# Designing a minibinder for a DUF86 protein

The target is a DUF86 domain-containing protein from Hyphomicrobiaceae.

Target sequence: MKAMKDVLIPLHDILSEIEFLHSIRDRSTFEQFKASSSDLRAAAYSVMVISEAVRRIPEDWLAEYPATPWHAIRSIGNKLRHEYQRVSEAILWGIIADSAVELEVTLRDMLGKRART

Starting binder sequence: MTAEEVAKRVARLIWSAGLIDDFSPEEREEARELVRETYRLWREVFRDRPGEDSAQNKREVLEFLASLLGVDLEEV

Predicted starting complex, target first:
């Protein structure tokens, strides 16, 4: 019912942001990304949204995916929010090119399982 | 070892950038060793192509994490 769909909202929020990050990946090299102030800021914002949304996922759901560093993912948003200048462009691009791809696989598996319950 | 293995290790290590300041001494030493191991793998896999976009990004991530952790990559 409606309450069950509300608990899925964080998963959809993360997947929406990952789709946006894919668009940056698909139009850029790492060097082009580093040269784009707007893409750097947009990527940082998307990572902050992902980080915050993970905080809203039930812990027992996250525990089924122990290979994913959920604690670290939840924490990186705070670093970006308060210390943006200290998070390198290399970190943001590595998330775009690699980490978001792995996270997407995990989140789609979680969504498929939980949507059936 | 493959470029995919380097990318996978880097992809997981990246998230730790948000936690490094809060690591216990044990967690910090574990992270240092993971960075060293990943850098050795990176060096072997990308020996003949260190200027490629993917190789450069992975190197810069590892250099950034090493700086936060106090790892001297020249000694690895």
């Amino acid at each position: 019912m409606k309450a069950m769909k509300d608990v899925l909202i964080p998963l959809h929020d993360i997947l929406s942001e990952i789709e946006f990050l894919h668009s940056i990946r698909d139009r850029s090299t790492f060097e082009q990304f580093k040269a784009s102030s707007s893409d750097l800021r947009a990527a940082a914002y998307s990572v902050m949204v992902i980080s915050e949304a993970v905080r809203r996922i039930p812990e027992d759901w996250l525990a089924e995916y122990p290979a994913t560093p959920w604690h670290a993912i939840r924490s990186i948003g705070n670093k970006l929010r308060h210390e943006y200048q200290r998070v390198s462009e290399a970190i943001l691009w590595g998330i775009i090119a690699d980490s978001a791809v792995e996270l997407e696989v995990t989140l789609r598996d979680m969504l498929g399982k939980r949507a059936r319950t | 070892m493959t470029a995919e293995e380097v990318a996978k290790r880097v992809a997981r290590l990246i998230w730790s950038a948000g936690l490094i300041d809060d690591f216990s001494p044990e967690e910090r030493e574990e992270a240092r060793e993971l960075v060293r191991e990943t850098y050795r793998l990176w060096r072997e896999v990308f020996r003949d192509r260190p200027g490629e976009d993917s190789a450069q990004n992975k190197r810069e991530v590892l250099e950034f994490l090493a700086s936060l952790l106090g790892v001297d990559l020249e000694e690895v």

Every structure here, and every gain or loss, is a computed estimate rather than a measurement.

## Along the binder's first helix

Q: What does L19V do to the starting design?

A: The modelled interface improves, and this candidate becomes the baseline. The binder's leucine lay against target H71, A72 and S75. Valine gives up H71, keeps the other two and adds I76 and K79. Its shorter, branched side chain may sit more comfortably against this target helix.

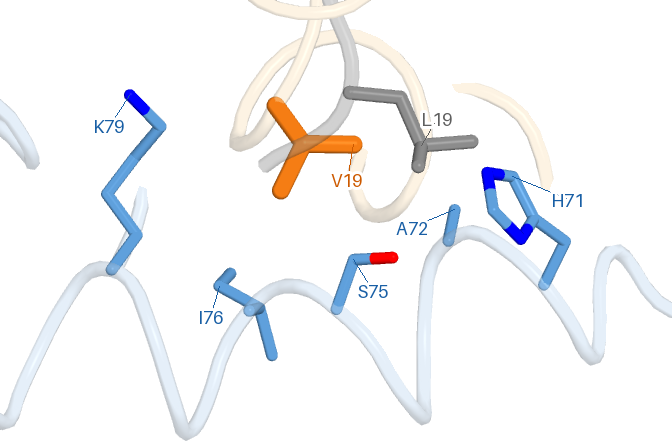
L19V beside target H71, A72, S75, I76 and K79, with the old side chain gray, the new one orange and target residues blue. These views use one predicted model apiece and draw its polar contacts as dashes; the discussion ignores those that don't recur across predictions.

Q: How does K8P fare?

A: The modelled interface deteriorates, so lysine stays. It rested against target E102, which proline only grazes. The binder shifts, and its V19 leaves target S75 and I76. Proline lacks the backbone NH needed for helical hydrogen bonding and probably distorts the first helix.

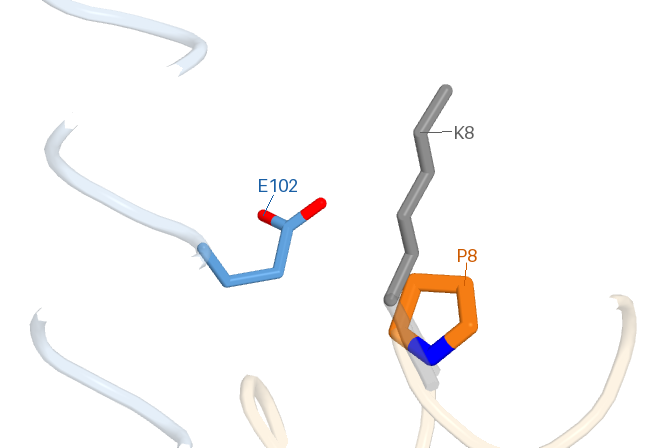
K8P with target E102.

## Position 64 on the third helix

Q: What follows from F64H?

A: This mutation improves the modelled interface and joins the baseline. Phenylalanine packed against target A90 and I91. With the binder repositioned, histidine meets S88 and I91 and forms a hydrogen bond to the backbone of R86. A ring that can both pack and hydrogen-bond seems to suit this partly polar spot.

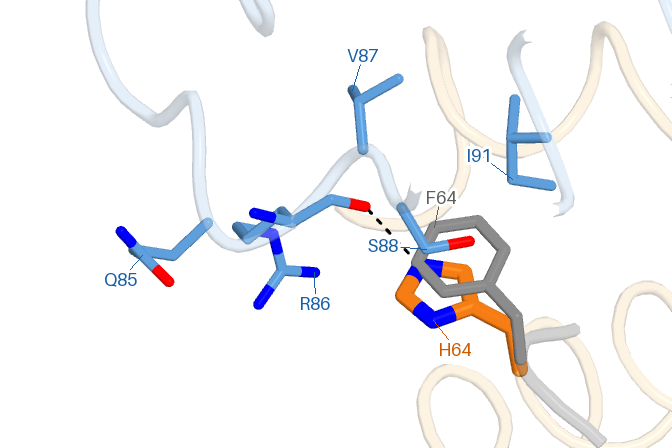
F64H near target Q85, R86, V87, S88 and I91, with the old binder laid onto the new pose.

## Charged side chains and their neighbors

Q: Next comes R12F, on the first helix. What is its effect?

A: The modelled interface deteriorates sharply, and the mutation is dropped. The binder's arginine packed against target E102 and formed a salt bridge with it. Phenylalanine lies against P69 instead, a nonpolar contact that apparently cannot make up for the charge pair.

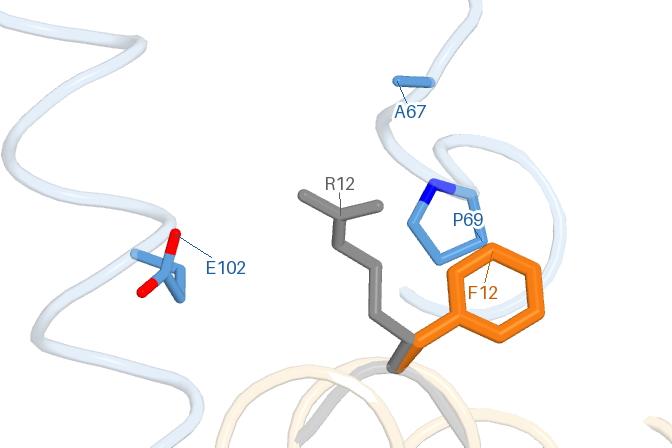
R12F with target A67, P69 and E102.

Q: And K58F, on the third helix?

A: It brings a large deterioration in the modelled interface and is not kept. Lysine formed a salt bridge with target D98, whereas phenylalanine finds no stable partner and the binder moves. The positive charge probably helps hold the third helix in place.

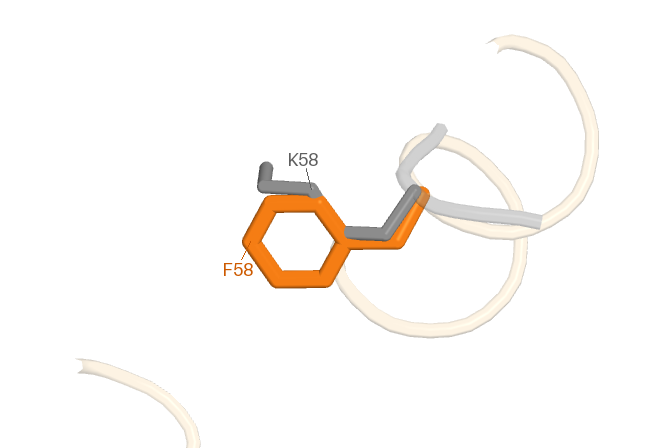
K58F, with the old binder laid onto the new pose and no target residue near enough to draw.

Q: What happens with D53E?

A: The modelled interface deteriorates greatly, so aspartate remains. Both versions of this third-helix residue pack against target T29 and F30 and hydrogen-bond to the F30 backbone. Glutamate is longer by a methylene group, but the contacts do not explain the result.

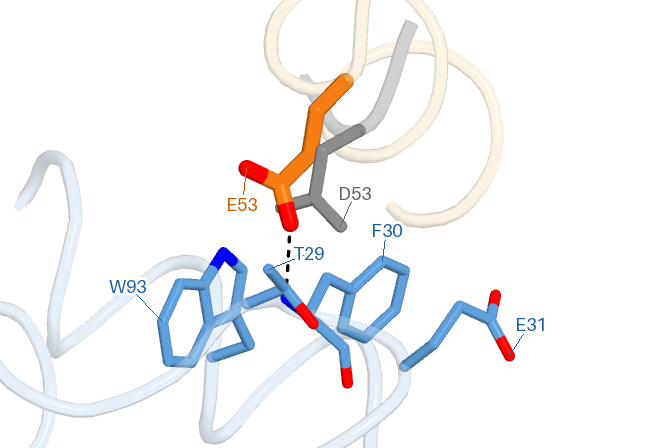
D53E with target T29, F30, E31 and W93.

Q: How does R12L compare with the baseline?

A: The modelled interface deteriorates, though less than with phenylalanine, and arginine is retained. Leucine loses both the packing and the salt bridge with target E102 and merely brushes A67 and P69. Both replacements are uncharged, which suggests that the charge pair matters here.

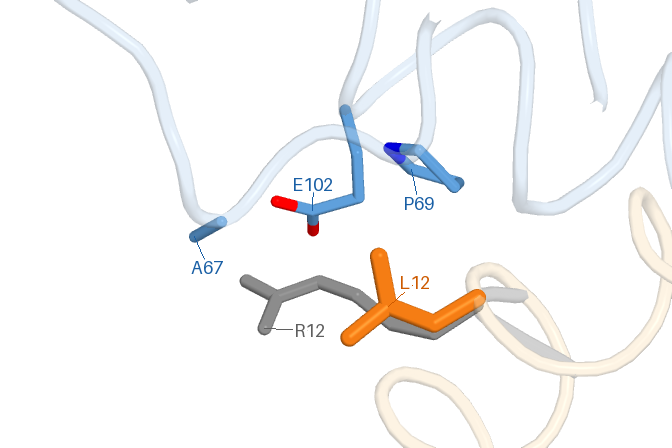
R12L with target A67, P69 and E102.

Q: What about A11Y, next door?

A: A steep deterioration of the modelled interface rules it out. The binder's alanine sat against target D98 and S99, with a backbone hydrogen bond to S99. Tyrosine touches S99 and E102 but loses that bond, and binder R12 loses its salt bridge to E102. The ring is probably too bulky for such a close approach.

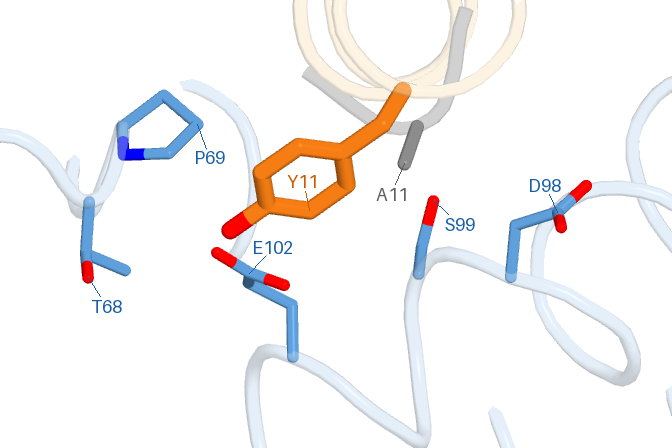
A11Y with target T68, P69, D98, S99 and E102.

## Across both contact helices

Q: What do A17L and Q56R do together?

A: The modelled interface deteriorates markedly, and neither is adopted. On the first helix, alanine skimmed target I76 and K79, and leucine only skims I91. On the third, glutamine packed against target F30 and hydrogen-bonded to E31, while arginine makes no lasting contact. The binder shifts, breaking the salt bridge from its D21 to target K79. Either mutation could be responsible.

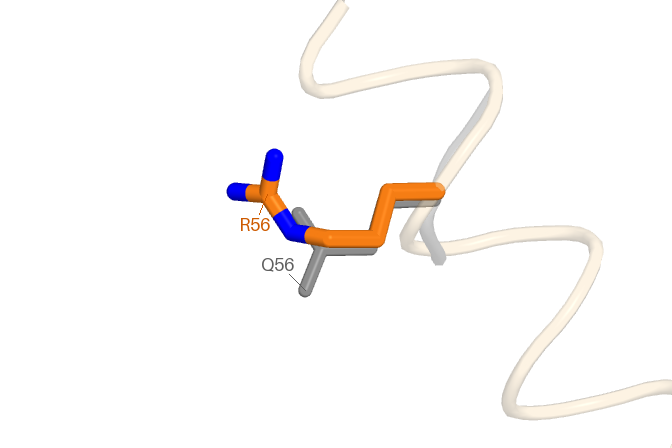
Q56R, with the old binder laid onto the new pose and no target residue within drawing range.

Q: Where does V61A lead?

A: The modelled interface deteriorates, and the baseline stands. This third-helix valine lay against target A90 and I91, and alanine has no consistent contact with either. The pose changes, and binder D21 again parts from target K79. Valine's extra nonpolar bulk likely helps seat the helix.

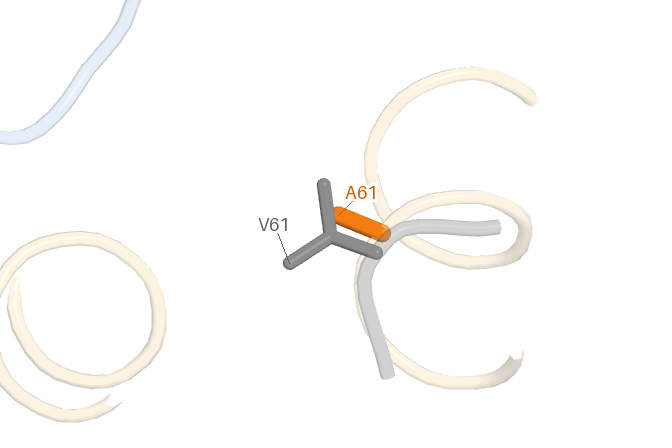
V61A, with the old binder laid onto the new pose and no target residue close enough to show.

Q: How does pairing A11H with G18K turn out?

A: The modelled interface deteriorates severely, so both first-helix mutations are discarded. Histidine packs against and hydrogen-bonds to target S99 but gives up alanine's contact with D98. Glycine hardly touched the target, whereas lysine reaches I76 and K79 and forms a salt bridge with E83. Meanwhile binder R12 loses its bridge to target E102, and binder H64 its bond to target R86. The resemblance to A11Y suggests crowding at position 11, though the two effects cannot be separated.

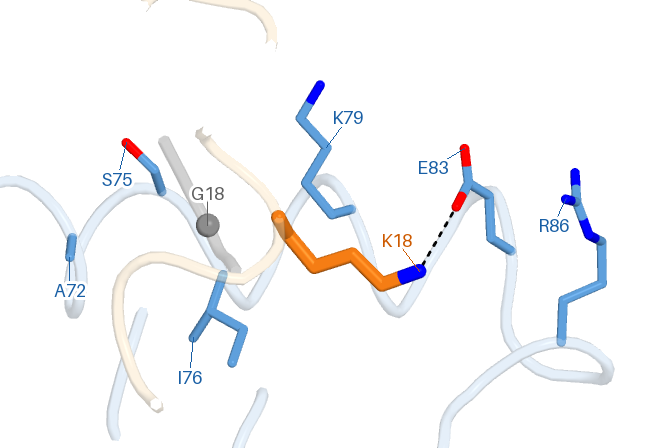
G18K with target A72, S75, I76, K79, E83 and R86.

Q: What comes of A17M with E60R?

A: Together they improve the modelled interface, and both enter the baseline. Where alanine made only glancing contact, methionine packs against target I76 and I91. On the third helix, arginine keeps glutamate's contact with target F30 and adds A90, giving up a salt bridge with K34 but removing a like charge near E31. Binder D53 also loses its bond to the F30 backbone. Fuller nonpolar packing, reduced repulsion or both may explain the gain, so neither mutation can take the credit alone.

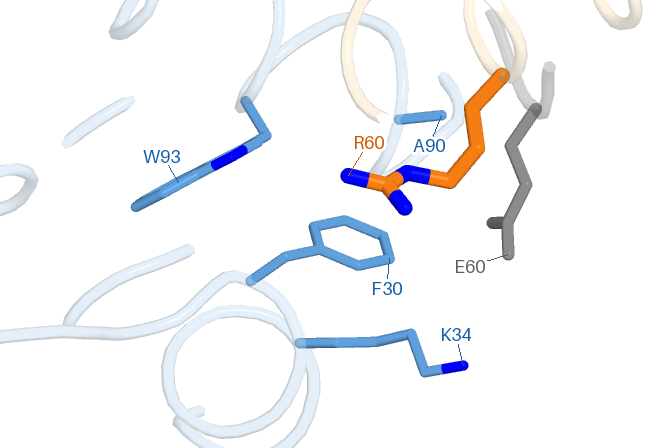
E60R with target F30, K34, A90 and W93.

Q: What is the result of N57Q?

A: The modelled interface deteriorates substantially, and asparagine stays. From the third helix it hydrogen-bonded to target W93 and packed against W93 and A97. Glutamine trades all this for a hydrogen bond to D98, and binder R60 leaves target A90. The longer side chain seems to carry the amide past its best partner.

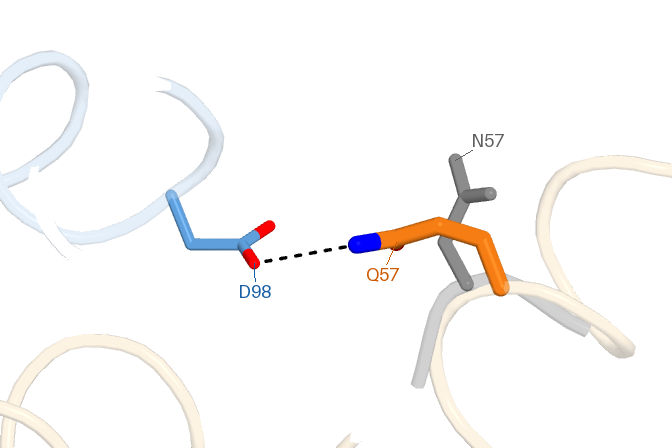
N57Q near target D98, with the old binder laid onto the new pose.

Q: What does A7P do?

A: It causes the modelled interface to deteriorate heavily and is set aside. Alanine scarcely touched target D98, and proline has no regular contact. Elsewhere, binder N57 loses target W93, and binder D22 replaces D21 as the partner of target K79. As at position 8, proline may disturb the first helix, with effects well beyond its own site.

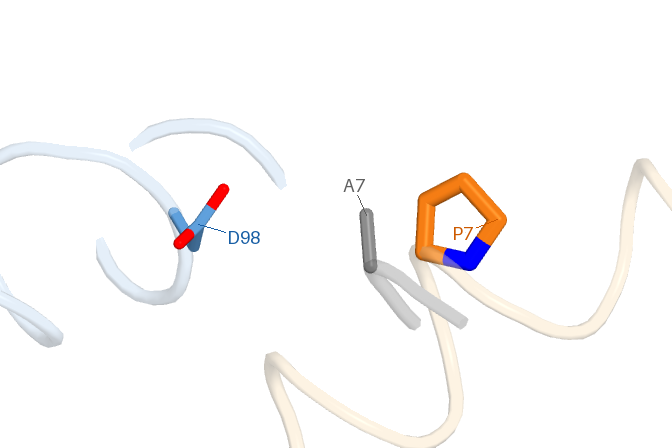
A7P with target D98.

Q: How do I14Y and R60H fare in combination?

A: The modelled interface deteriorates by a wide margin, leaving the baseline unchanged. The first-helix isoleucine lay against target G94 and I95, while tyrosine meets I91 and G94. Histidine at 60 loses arginine's hold on target F30 and A90. The binder shifts, and its N57 separates from target W93. Bulk at 14 or shorter reach at 60 could be the cause.

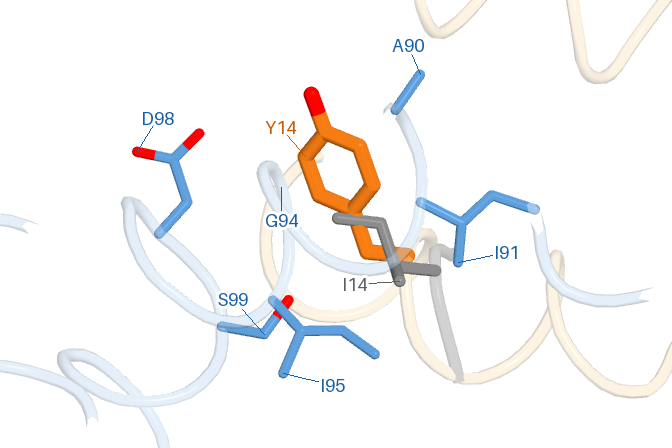
I14Y with target A90, I91, G94, I95, D98 and S99.

Q: What happens when V19L restores the starting residue?

A: The modelled interface deteriorates strongly, so valine is kept. In this baseline it touches target H71 and A72, while leucine touches A72, S75 and K79. Binder W15 loses target L103, and binder M17 loses target I91. Valine is favored in both comparisons, perhaps because its compact shape lets neighboring side chains settle.

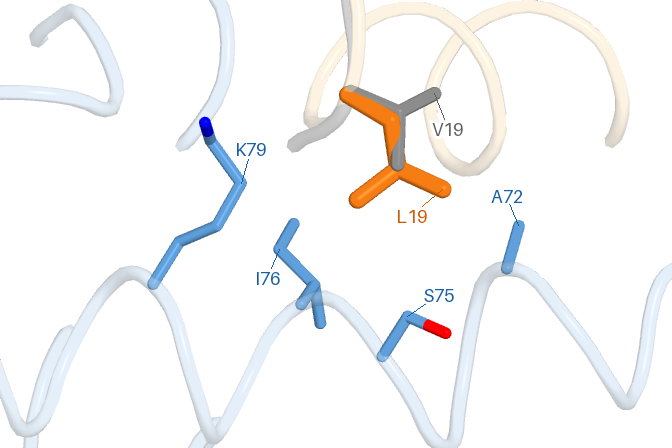
V19L near target A72, S75, I76 and K79, with the old binder laid onto the new pose.

## What the target wants from a binder

The best design carries L19V, F64H, A17M and E60R. Its modelled interface is confidently predicted and greatly improved over the start.

Final binder sequence: MTAEEVAKRVARLIWSMGVIDDFSPEEREEARELVRETYRLWREVFRDRPGEDSAQNKRRVLEHLASLLGVDLEEV

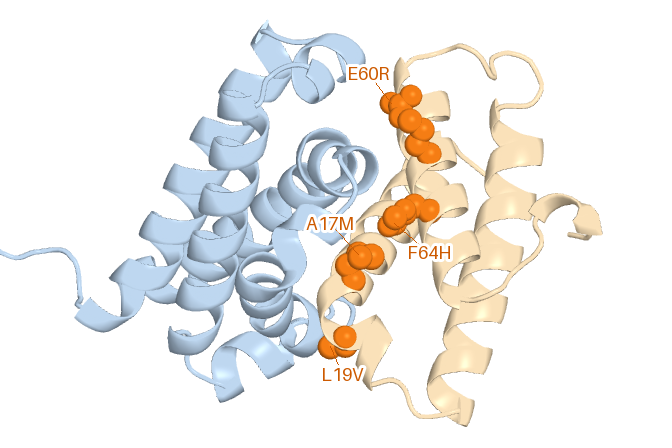
The whole final complex, with the target pale blue, the binder pale orange and side chains that differ from the start as orange spheres.

On the binder's first helix, the predictions favor a small alanine at 11 against target D98 and S99, arginine at 12 for target E102, and compact valine at 19 by target H71 and A72. Binder I14, W15 and M17 supply nonpolar packing. W15, which was never varied, spans target P69, I73, I76, I95, S99 and L103. Binder D21, also untested, pairs with target K79.

On the third helix, they favor asparagine at 57 for target W93, lysine at 58 for target D98, valine over alanine at 61, and histidine at 64 by target S88 and I91. Arginine at 60 covers target F30 and A90, though its benefit was seen only alongside M17.

The predictions disfavor proline in the first helix, bulky rings at 11, and hydrophobic replacements for the charges at 12 and 58. Even slight lengthening, as in D53E and N57Q, can be costly, so a chemically similar side chain is not necessarily a safe substitute.